The starting design was a nanobody that sat with all three CDR loops against an acidic helical patch on a carrier domain-containing protein from Pseudomonas. All structures and binding effects described here were computed, not measured.

Target sequence: MRDAIFTIIHGALVEVNATRKEKIDLSSIDSLALYGTTGVFDSMQLVSFLAAVEEGLDDELGIEISLTSEKAVSQTISPFSSVSCLMDFIIAEQQPLLASA

Starting nanobody, numbered sequentially rather than by an antibody scheme: QVQLQESGGGLVQAGGSLRLSCAASGSGLRVVTMGWYRQAPGKEREFVATIGRLNITQYADSVKGRFTISRDNAKNTVYLQMNSLKPEDTAVYYCAVRFRSLLNPGVRYEYWGQGTQVTVSS

Folding the sequences together gives this model.
Amino acid sequence: MRDAIFTIIHGALVEVNATRKEKIDLSSIDSLALYGTTGVFDSMQLVSFLAAVEEGLDDELGIEISLTSEKAVSQTISPFSSVSCLMDFIIAEQQPLLASA
Amino acid sequence: QVQLQESGGGLVQAGGSLRLSCAASGSGLRVVTMGWYRQAPGKEREFVATIGRLNITQYADSVKGRFTISRDNAKNTVYLQMNSLKPEDTAVYYCAVRFRSLLNPGVRYEYWGQGTQVTVSS
């Protein structure tokens, strides 16, 4: 599960890099900040990136999830703080007992 | 226009092997997910295996270790290698292909092949 989610996120970052002037360093992305003071994306770029991740989760794993839902954006620790945080959020949403909390 | 060309079905003795193929094409569409489903008489169609563009695979528990899905992205072709076949594997096997529109990538389409019969005799 986690390795597949990482592969999907990495693939979305590769696609983003194809269109960026200043390339994101993809050699160690676990701690890559996505949004915020040190994040690589503004709010519009983040939404576009998250759409690509949602698409990959559906295409590769059959996971239907909204990464821009109120649940996602209202987390105490933002899933957009890093790639690792995003993966943790996605994994947690696949566990129904935790998702209901 | 979408075209799916399935091949490789047939009759085989238990313990034998078969390889299914499905080639997909479609103008204005990008092939993203390819897979196999099967339906035995009187039963609901069931999932067998899928493979995504990133080569991430999923298998039904009933076929894990015996079936291997693979794809050739240059040919938009998916393969299902079926080893150690059992009479319970007897079914019509359907290629299923998901496309996304090149013009509107959020729009997706799912197409099914005509099906190919696989019969495993004891």
């Amino acid at each position: 599960m986690r390795d597949a989610i990482f592969t999907i996120i990495h693939g979305a970052l590769v696609e983003v890099n194809a269109t960026r002037k200043e390339k994101i360093d993809l050699s160690s992305i676990d701690s890559l900040a996505l949004y915020g003071t040190t994040g690589v994306f503004d709010s519009m770029q983040l939404v576009s990136f998250l759409a690509a991740v949602e698409e990959g989760l559906d295409d590769e794993l059959g996971i239907e999830i909204s990464l821009t839902s109120e649940k996602a954006v209202s987390q105490t620790i933002s899933p957009f703080s890093s790639v690792s945080c995003l993966m943790d959020f996605i994994i947690a949403e696949q566990q129904p007992l935790l998702a209901s909390a | 226009q979408v075209q799916l060309q399935e091949s490789g079905g047939g009759l085989v003795q238990a313990g034998g092997s078969l390889r299914l193929s499905c080639a997909a094409s479609g103008s204005g569409l990008r092939v993203v997910t390819m897979g196999w489903y099967r339906q035995a008489p009187g039963k609901e169609r069931e999932f067998v295996a899928t493979i995504g563009r990133l080569n991430i695979t999923q298998y039904a528990d009933s076929v894990k270790g015996r079936f291997t899905i693979s794809r050739d992205n240059a040919k938009n072709t998916v393969y299902l290698q079926m080893n150690s076949l059992k009479p319970e594997d007897t079914a019509v096997y359907y290629c299923a292909v998901r496309f996304r529109s090149l013009l509107n990538p959020g729009v997706r389409y799912e197409y099914w092949g005509q099906g190919t019969q696989v019969t495993v005799s004891s």

In CDR3, Arg98, Arg100 and Arg108 formed salt bridges with the target's cluster of Glu55, Asp58 and Asp59. CDR1 touched target Asp59, while CDR2 hydrogen-bonded to target Glu60 and lay against the helix carrying Ala4, Thr7 and Ile8.

Trial 1 changed Leu54 to Arg in CDR2. The leucine had packed against target Thr7, Ile8 and Glu60. Predicted binding was greatly reduced, and no reliable pose emerged. A long, charged side chain probably suited this partly nonpolar spot poorly.

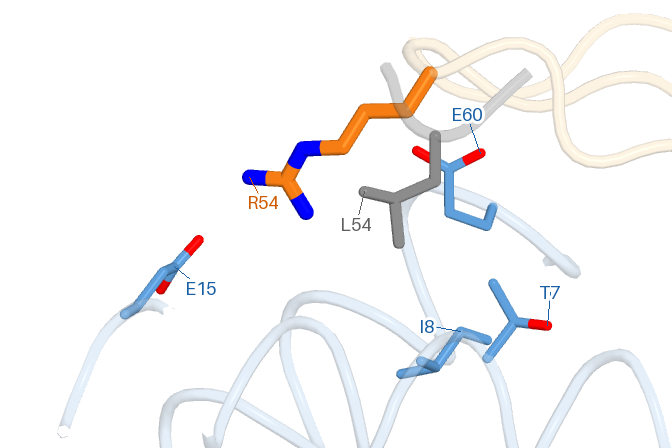
Leu54 to Arg, with the old side chain in gray, the new one in orange, and target Thr7, Ile8, Glu15 and Glu60 in blue. In every panel, a dashed line is a polar contact in that particular model; the text goes by what most predictions agree on, which may be fewer bonds.

Trial 2 changed Gly52 to Ser, where CDR2 just grazed target Glu60. The variant was expected to be a much weaker binder and could not be placed with confidence. The loop may have needed glycine's small size or backbone freedom.

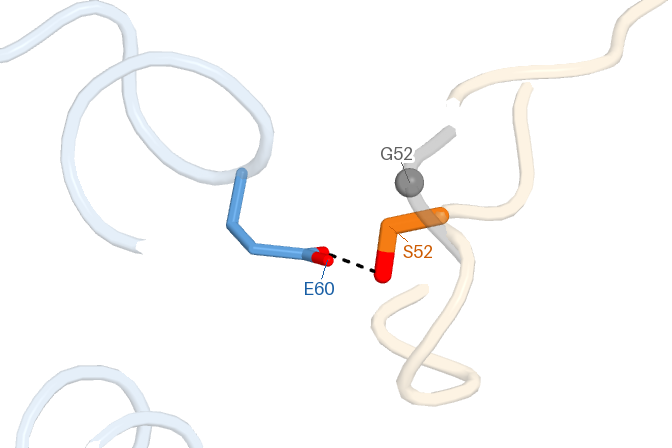
Gly52 to Ser beside target Glu60.

Trial 3 combined Arg53 to Ile, Leu54 to Arg and Glu110 to Thr. Arg53 had paired with target Glu15, next to Leu54's packing site; Glu110, in CDR3, had no steady partner. The set was predicted to diminish binding. In a shifted pose, Ile53 touched target Asp59 and Arg54 paired with Glu60, but binder Arg100 lost its bridge to target Asp58. The new contacts apparently did not repay those lost.

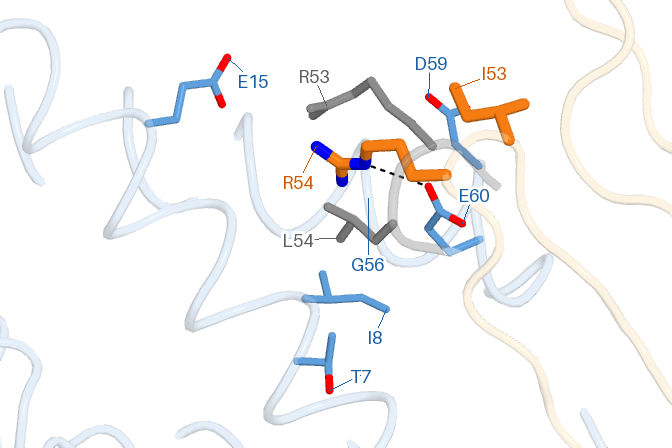
Leu54 to Arg and Arg53 to Ile near target Thr7, Ile8, Glu15, Asp59 and Glu60.

Trial 4 changed Ile56 to Ser, replacing a CDR2 side chain that rested on target Ala4, Thr7, Ile8 and Glu60. Predicted binding was sharply reduced, with no dependable pose. Serine was probably too small and polar to cover that surface.

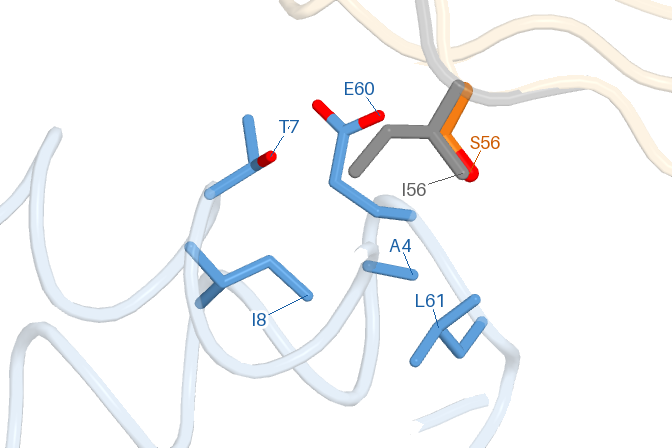
Ile56 to Ser, laid onto the earlier pose, with target Ala4, Thr7, Ile8 and Glu60.

Trial 5 combined Thr33 to Val, Arg53 to Ile and Glu110 to Thr. In CDR1, Thr33 had hydrogen-bonded to the backbone of target Asp59; Arg53 had reached target Glu15, and Glu110 had lacked a partner. This design was expected to be a much stronger binder and became the running best, carrying all three mutations forward.

The pose shifted. Val33 nestled among target Asp59, Glu60, Leu61 and Leu98, Ile53 met Asp59, and Thr110 bonded to the Leu98 backbone. Framework Tyr37 and Phe47 engaged the target's Leu97–Leu98 loop, while CDR2 left target Ile8. Burying those leucines plausibly drove the gain, though no mutation was tested alone.

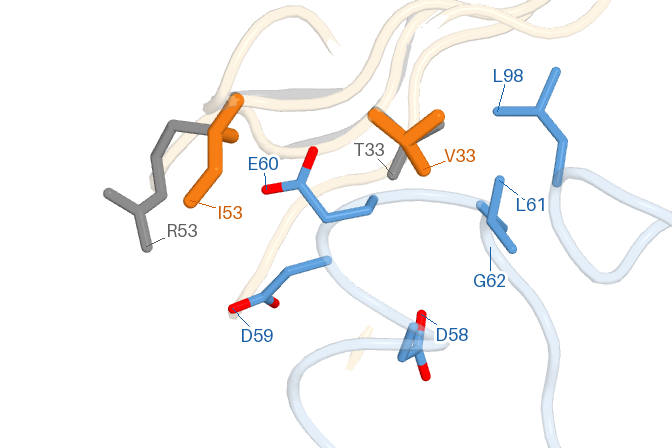
Thr33 to Val and Arg53 to Ile, with the old binder laid onto the new pose, near target Asp59, Glu60, Leu61 and Leu98.

Trial 6 made Val32 to Ile, Arg100 to Ser and Thr110 to Leu. The old residues had touched target Asp59, bridged to Glu55 and Asp59, and bonded to Leu98, respectively. Together the mutations were predicted to diminish binding severely. No reliable pose remained, perhaps because CDR3 had given up both charge pairing and hydrogen bonding.

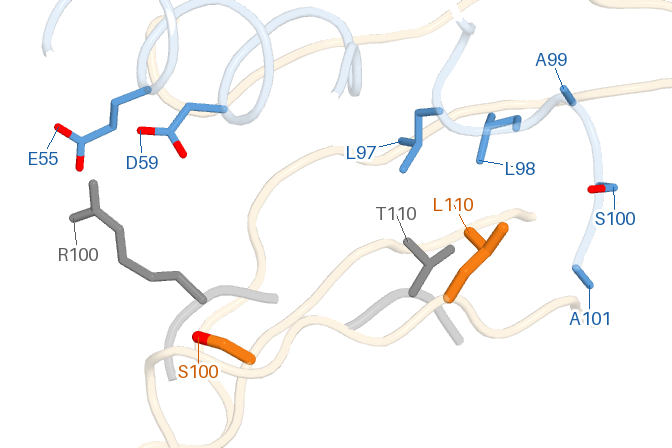
Thr110 to Leu and Arg100 to Ser with target Glu55, Asp59 and Leu98.

Trial 7 changed Ile56 to Lys, at a position now lying against target Ala4, Thr7 and Glu60. Predicted binding was greatly reduced, and the pose was uncertain. Despite the nearby acid, this site seemed to prefer a nonpolar side chain.

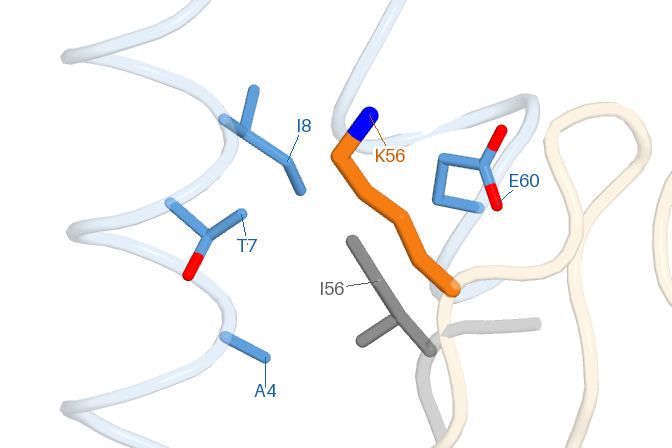
Ile56 to Lys among target Ala4, Thr7, Ile8 and Glu60.

Trial 8 joined Val32 to Ile, Val33 to Arg and Ile53 to Arg. All three had touched target Asp59, with Val33 also reaching Glu60, Leu61 and Leu98. A far weaker binder was expected. Arg33 bonded to the backbone of target Asp58 and Asp59, but the pose moved and the binder's Tyr37 and Phe47 lost the leucine loop, a likely source of the penalty.

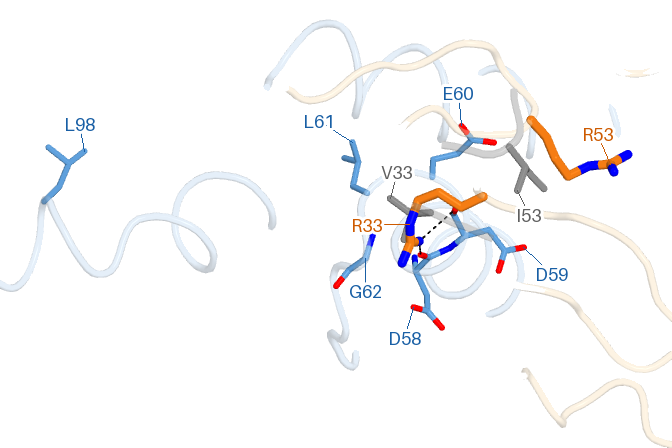
Val33 to Arg and Ile53 to Arg near target Asp58, Asp59, Glu60 and Leu98.

Trial 9 changed Gln58 to Val in CDR2. The glutamine had bonded to the backbone of target Met1 and touched Leu61 and Leu97. The mutation was predicted to boost binding and joined the running best. Val58 kept only the Leu97 contact, and binder Val33 lost its backbone bond to target Asp59. The contacts alone did not explain the gain; a compact hydrophobic group may have been a better neighbor for leucine.

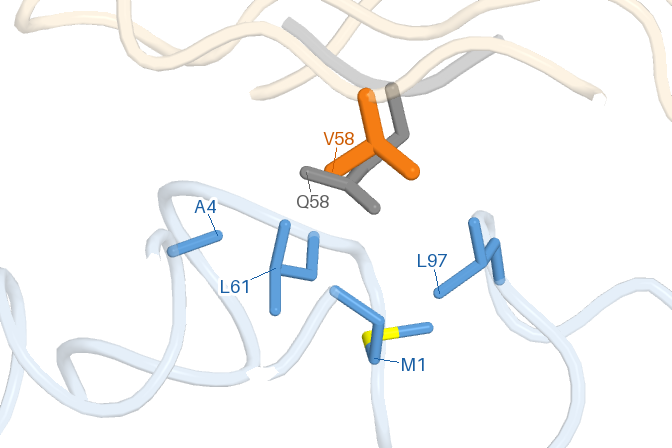
Gln58 to Val with target Met1, Ala4, Leu61 and Leu97.

Trial 10 combined Gly35 to Asp, Ile53 to Val and Arg100 to Lys. Gly35 had brushed target Leu98, Ile53 had contacted Asp59 and Glu60, and Arg100 had paired with Glu55 and Asp59. Predicted binding was much reduced. Lys100 bridged to target Asp58 and Asp59, Asp35 found no steady partner, and binder Val33 and Tyr37 lost target Leu98, possibly because of the new charge nearby.

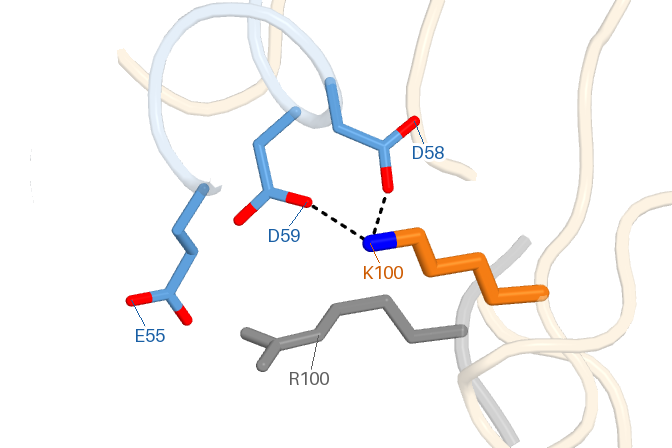
Arg100 to Lys facing target Glu55, Asp58 and Asp59.

Trial 11 changed Arg108 to Ile, at a CDR3 position that bridged to target Asp58 and Asp59. This was predicted to diminish binding greatly. Isoleucine scarcely reached Asp58, and binder Arg100 and Thr110 also lost contacts, suggesting that the arginine's salt bridges had steadied the whole loop.

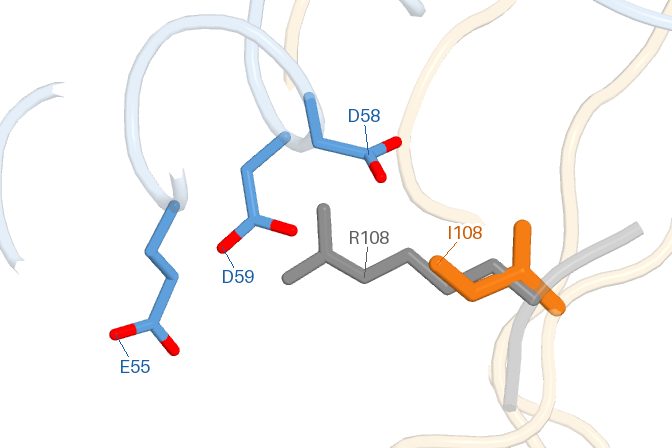
Arg108 to Ile beside target Glu55, Asp58 and Asp59.

Trial 12 made Met34 to Arg, Thr50 to Ile and Gly52 to Tyr. Thr50 had rested on target Leu97 and Leu98, Met34 had grazed Leu98, and Gly52 had skimmed Asp59 and Glu60. The variant was expected to be a far weaker binder and had no trustworthy pose. Crowding at position 52 was one possible cause, consistent with trial 2.

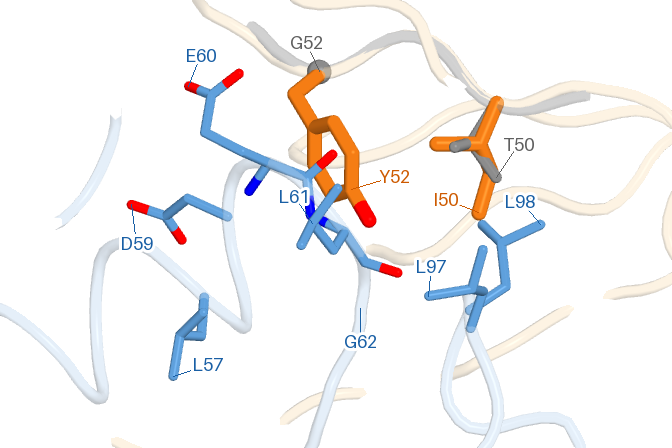
Gly52 to Tyr and Thr50 to Ile, laid onto the earlier pose, with target Asp59, Glu60, Leu97 and Leu98.

Trial 13 tested Thr110 to Leu alone, where threonine had bonded to the backbone of target Leu98. Predicted binding was strongly reduced. The new side chain packed against Leu98, but binder Arg98 lost that contact and Arg108 lost its bridge to target Asp59. Nonpolar contact apparently could not replace the hydrogen bond.

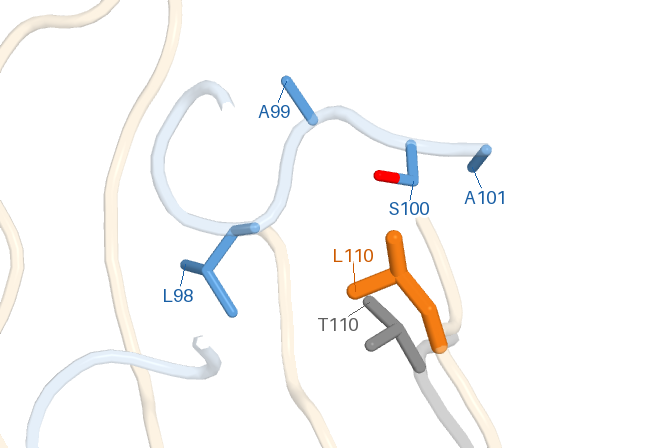
Thr110 to Leu near target Leu98, Ala99 and Ser100.

Trial 14 changed Val33 to His, amid target Glu60, Leu61 and Leu98. It was predicted to diminish binding substantially. Histidine touched target Glu60, Leu61 and Gly62 and bonded to the Leu61 backbone, but both it and binder Tyr37 lost Leu98. Like arginine, it was probably too large and polar here.

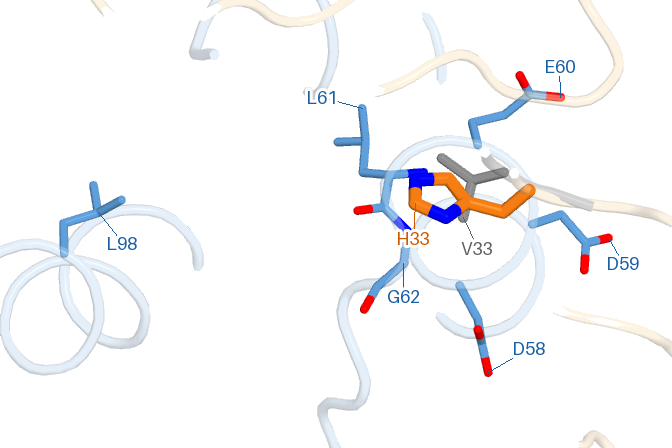
Val33 to His among target Glu60, Leu61, Gly62 and Leu98.

Trial 15 isolated Gly35 to Asp, where CDR1 lightly touched target Leu98. A much weaker binder was expected, and no pose was convincing. Placing a carboxylate beside that leucine was likely costly.

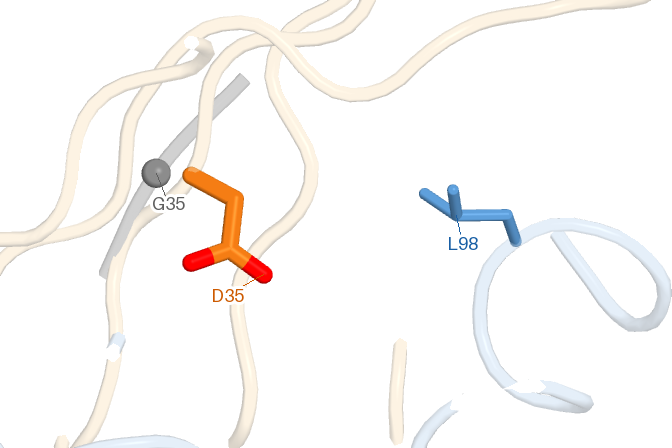
Gly35 to Asp next to target Leu98.

Trial 16 combined Val32 to Ala, Val33 to Asn and Arg100 to Pro. The valines had covered target Asp59, Glu60, Leu61 and Leu98, and the arginine had paired with Glu55 and Asp59. Predicted binding was severely reduced, leaving no reliable pose. Lost packing, lost charge or proline's rigid backbone could each have contributed.

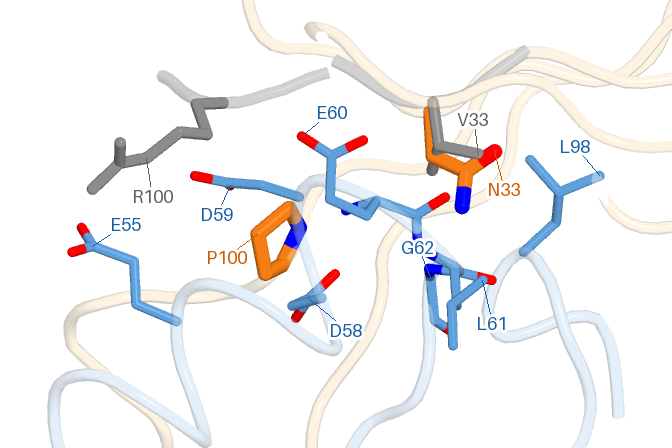
Val33 to Asn and Arg100 to Pro, laid onto the earlier pose, with target Glu55, Asp59, Leu61 and Leu98.

Trial 17 changed Ala96 to Ser at the base of CDR3, in faint contact with target Leu98. The mutation was predicted to diminish binding greatly. Serine made no steady contact, and binder Val33 and Tyr37 lost target Leu98. Even one hydroxyl may have disturbed the leucine's nonpolar surroundings.

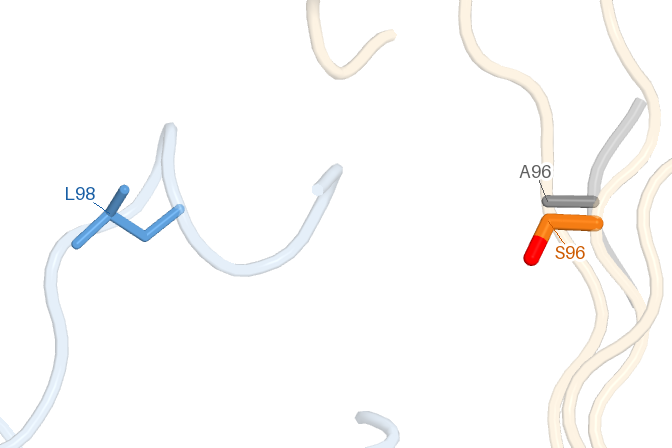
Ala96 to Ser beside target Leu98.

Trial 18 changed Ile56 to Val, shortening the side chain that lay on target Ala4, Thr7 and Glu60. Predicted binding was reduced. Valine kept Ala4 and Glu60 but missed Thr7, and binder Ile53 lost target Asp59. Reach seemed to matter here as well as hydrophobicity.

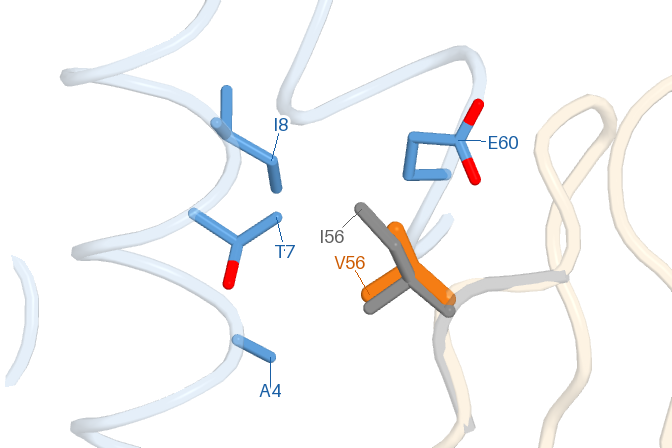
Ile56 to Val with target Ala4, Thr7, Ile8 and Glu60.

The overall best came from trial 9 and carried Thr33 to Val, Arg53 to Ile, Gln58 to Val and Glu110 to Thr. Its interface was modelled with confidence, and it was expected to be a much stronger binder than the start.

Final sequence: QVQLQESGGGLVQAGGSLRLSCAASGSGLRVVVMGWYRQAPGKEREFVATIGILNITVYADSVKGRFTISRDNAKNTVYLQMNSLKPEDTAVYYCAVRFRSLLNPGVRYTYWGQGTQVTVSS

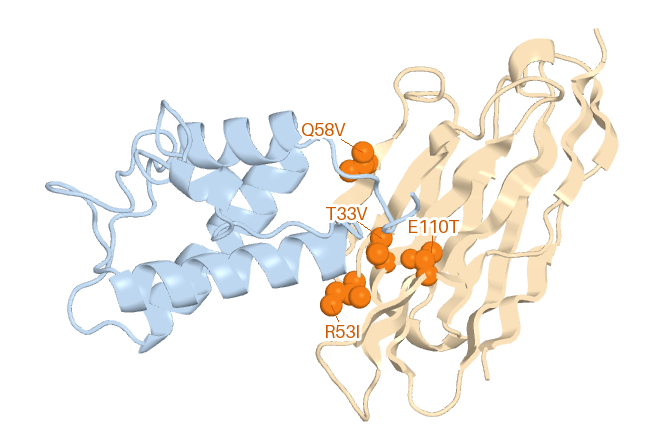
The final complex, with the target in pale blue, the binder in pale orange and the side chains that differ from the start as orange spheres.

The predictions favored a binder that engaged both the target's acidic helix and its leucine loop. For the acids, that meant arginines at binder positions 98, 100 and 108. For target Leu97 and Leu98, it meant compact nonpolar side chains at binder positions 33 and 58, the framework aromatics Tyr37 and Phe47, and a hydrogen-bonding threonine at 110. Around target Glu60, the predictions favored hydrophobic Ile53, Leu54 and Ile56 in CDR2, the last long enough to reach target Thr7.

They disfavored enlarging binder Gly52, adding polarity at positions 35 or 96, and placing bulky polar groups at 33. Positive charge suited CDR3, where it faced the acidic cluster, but was predicted to diminish binding at the packing positions 54 and 56.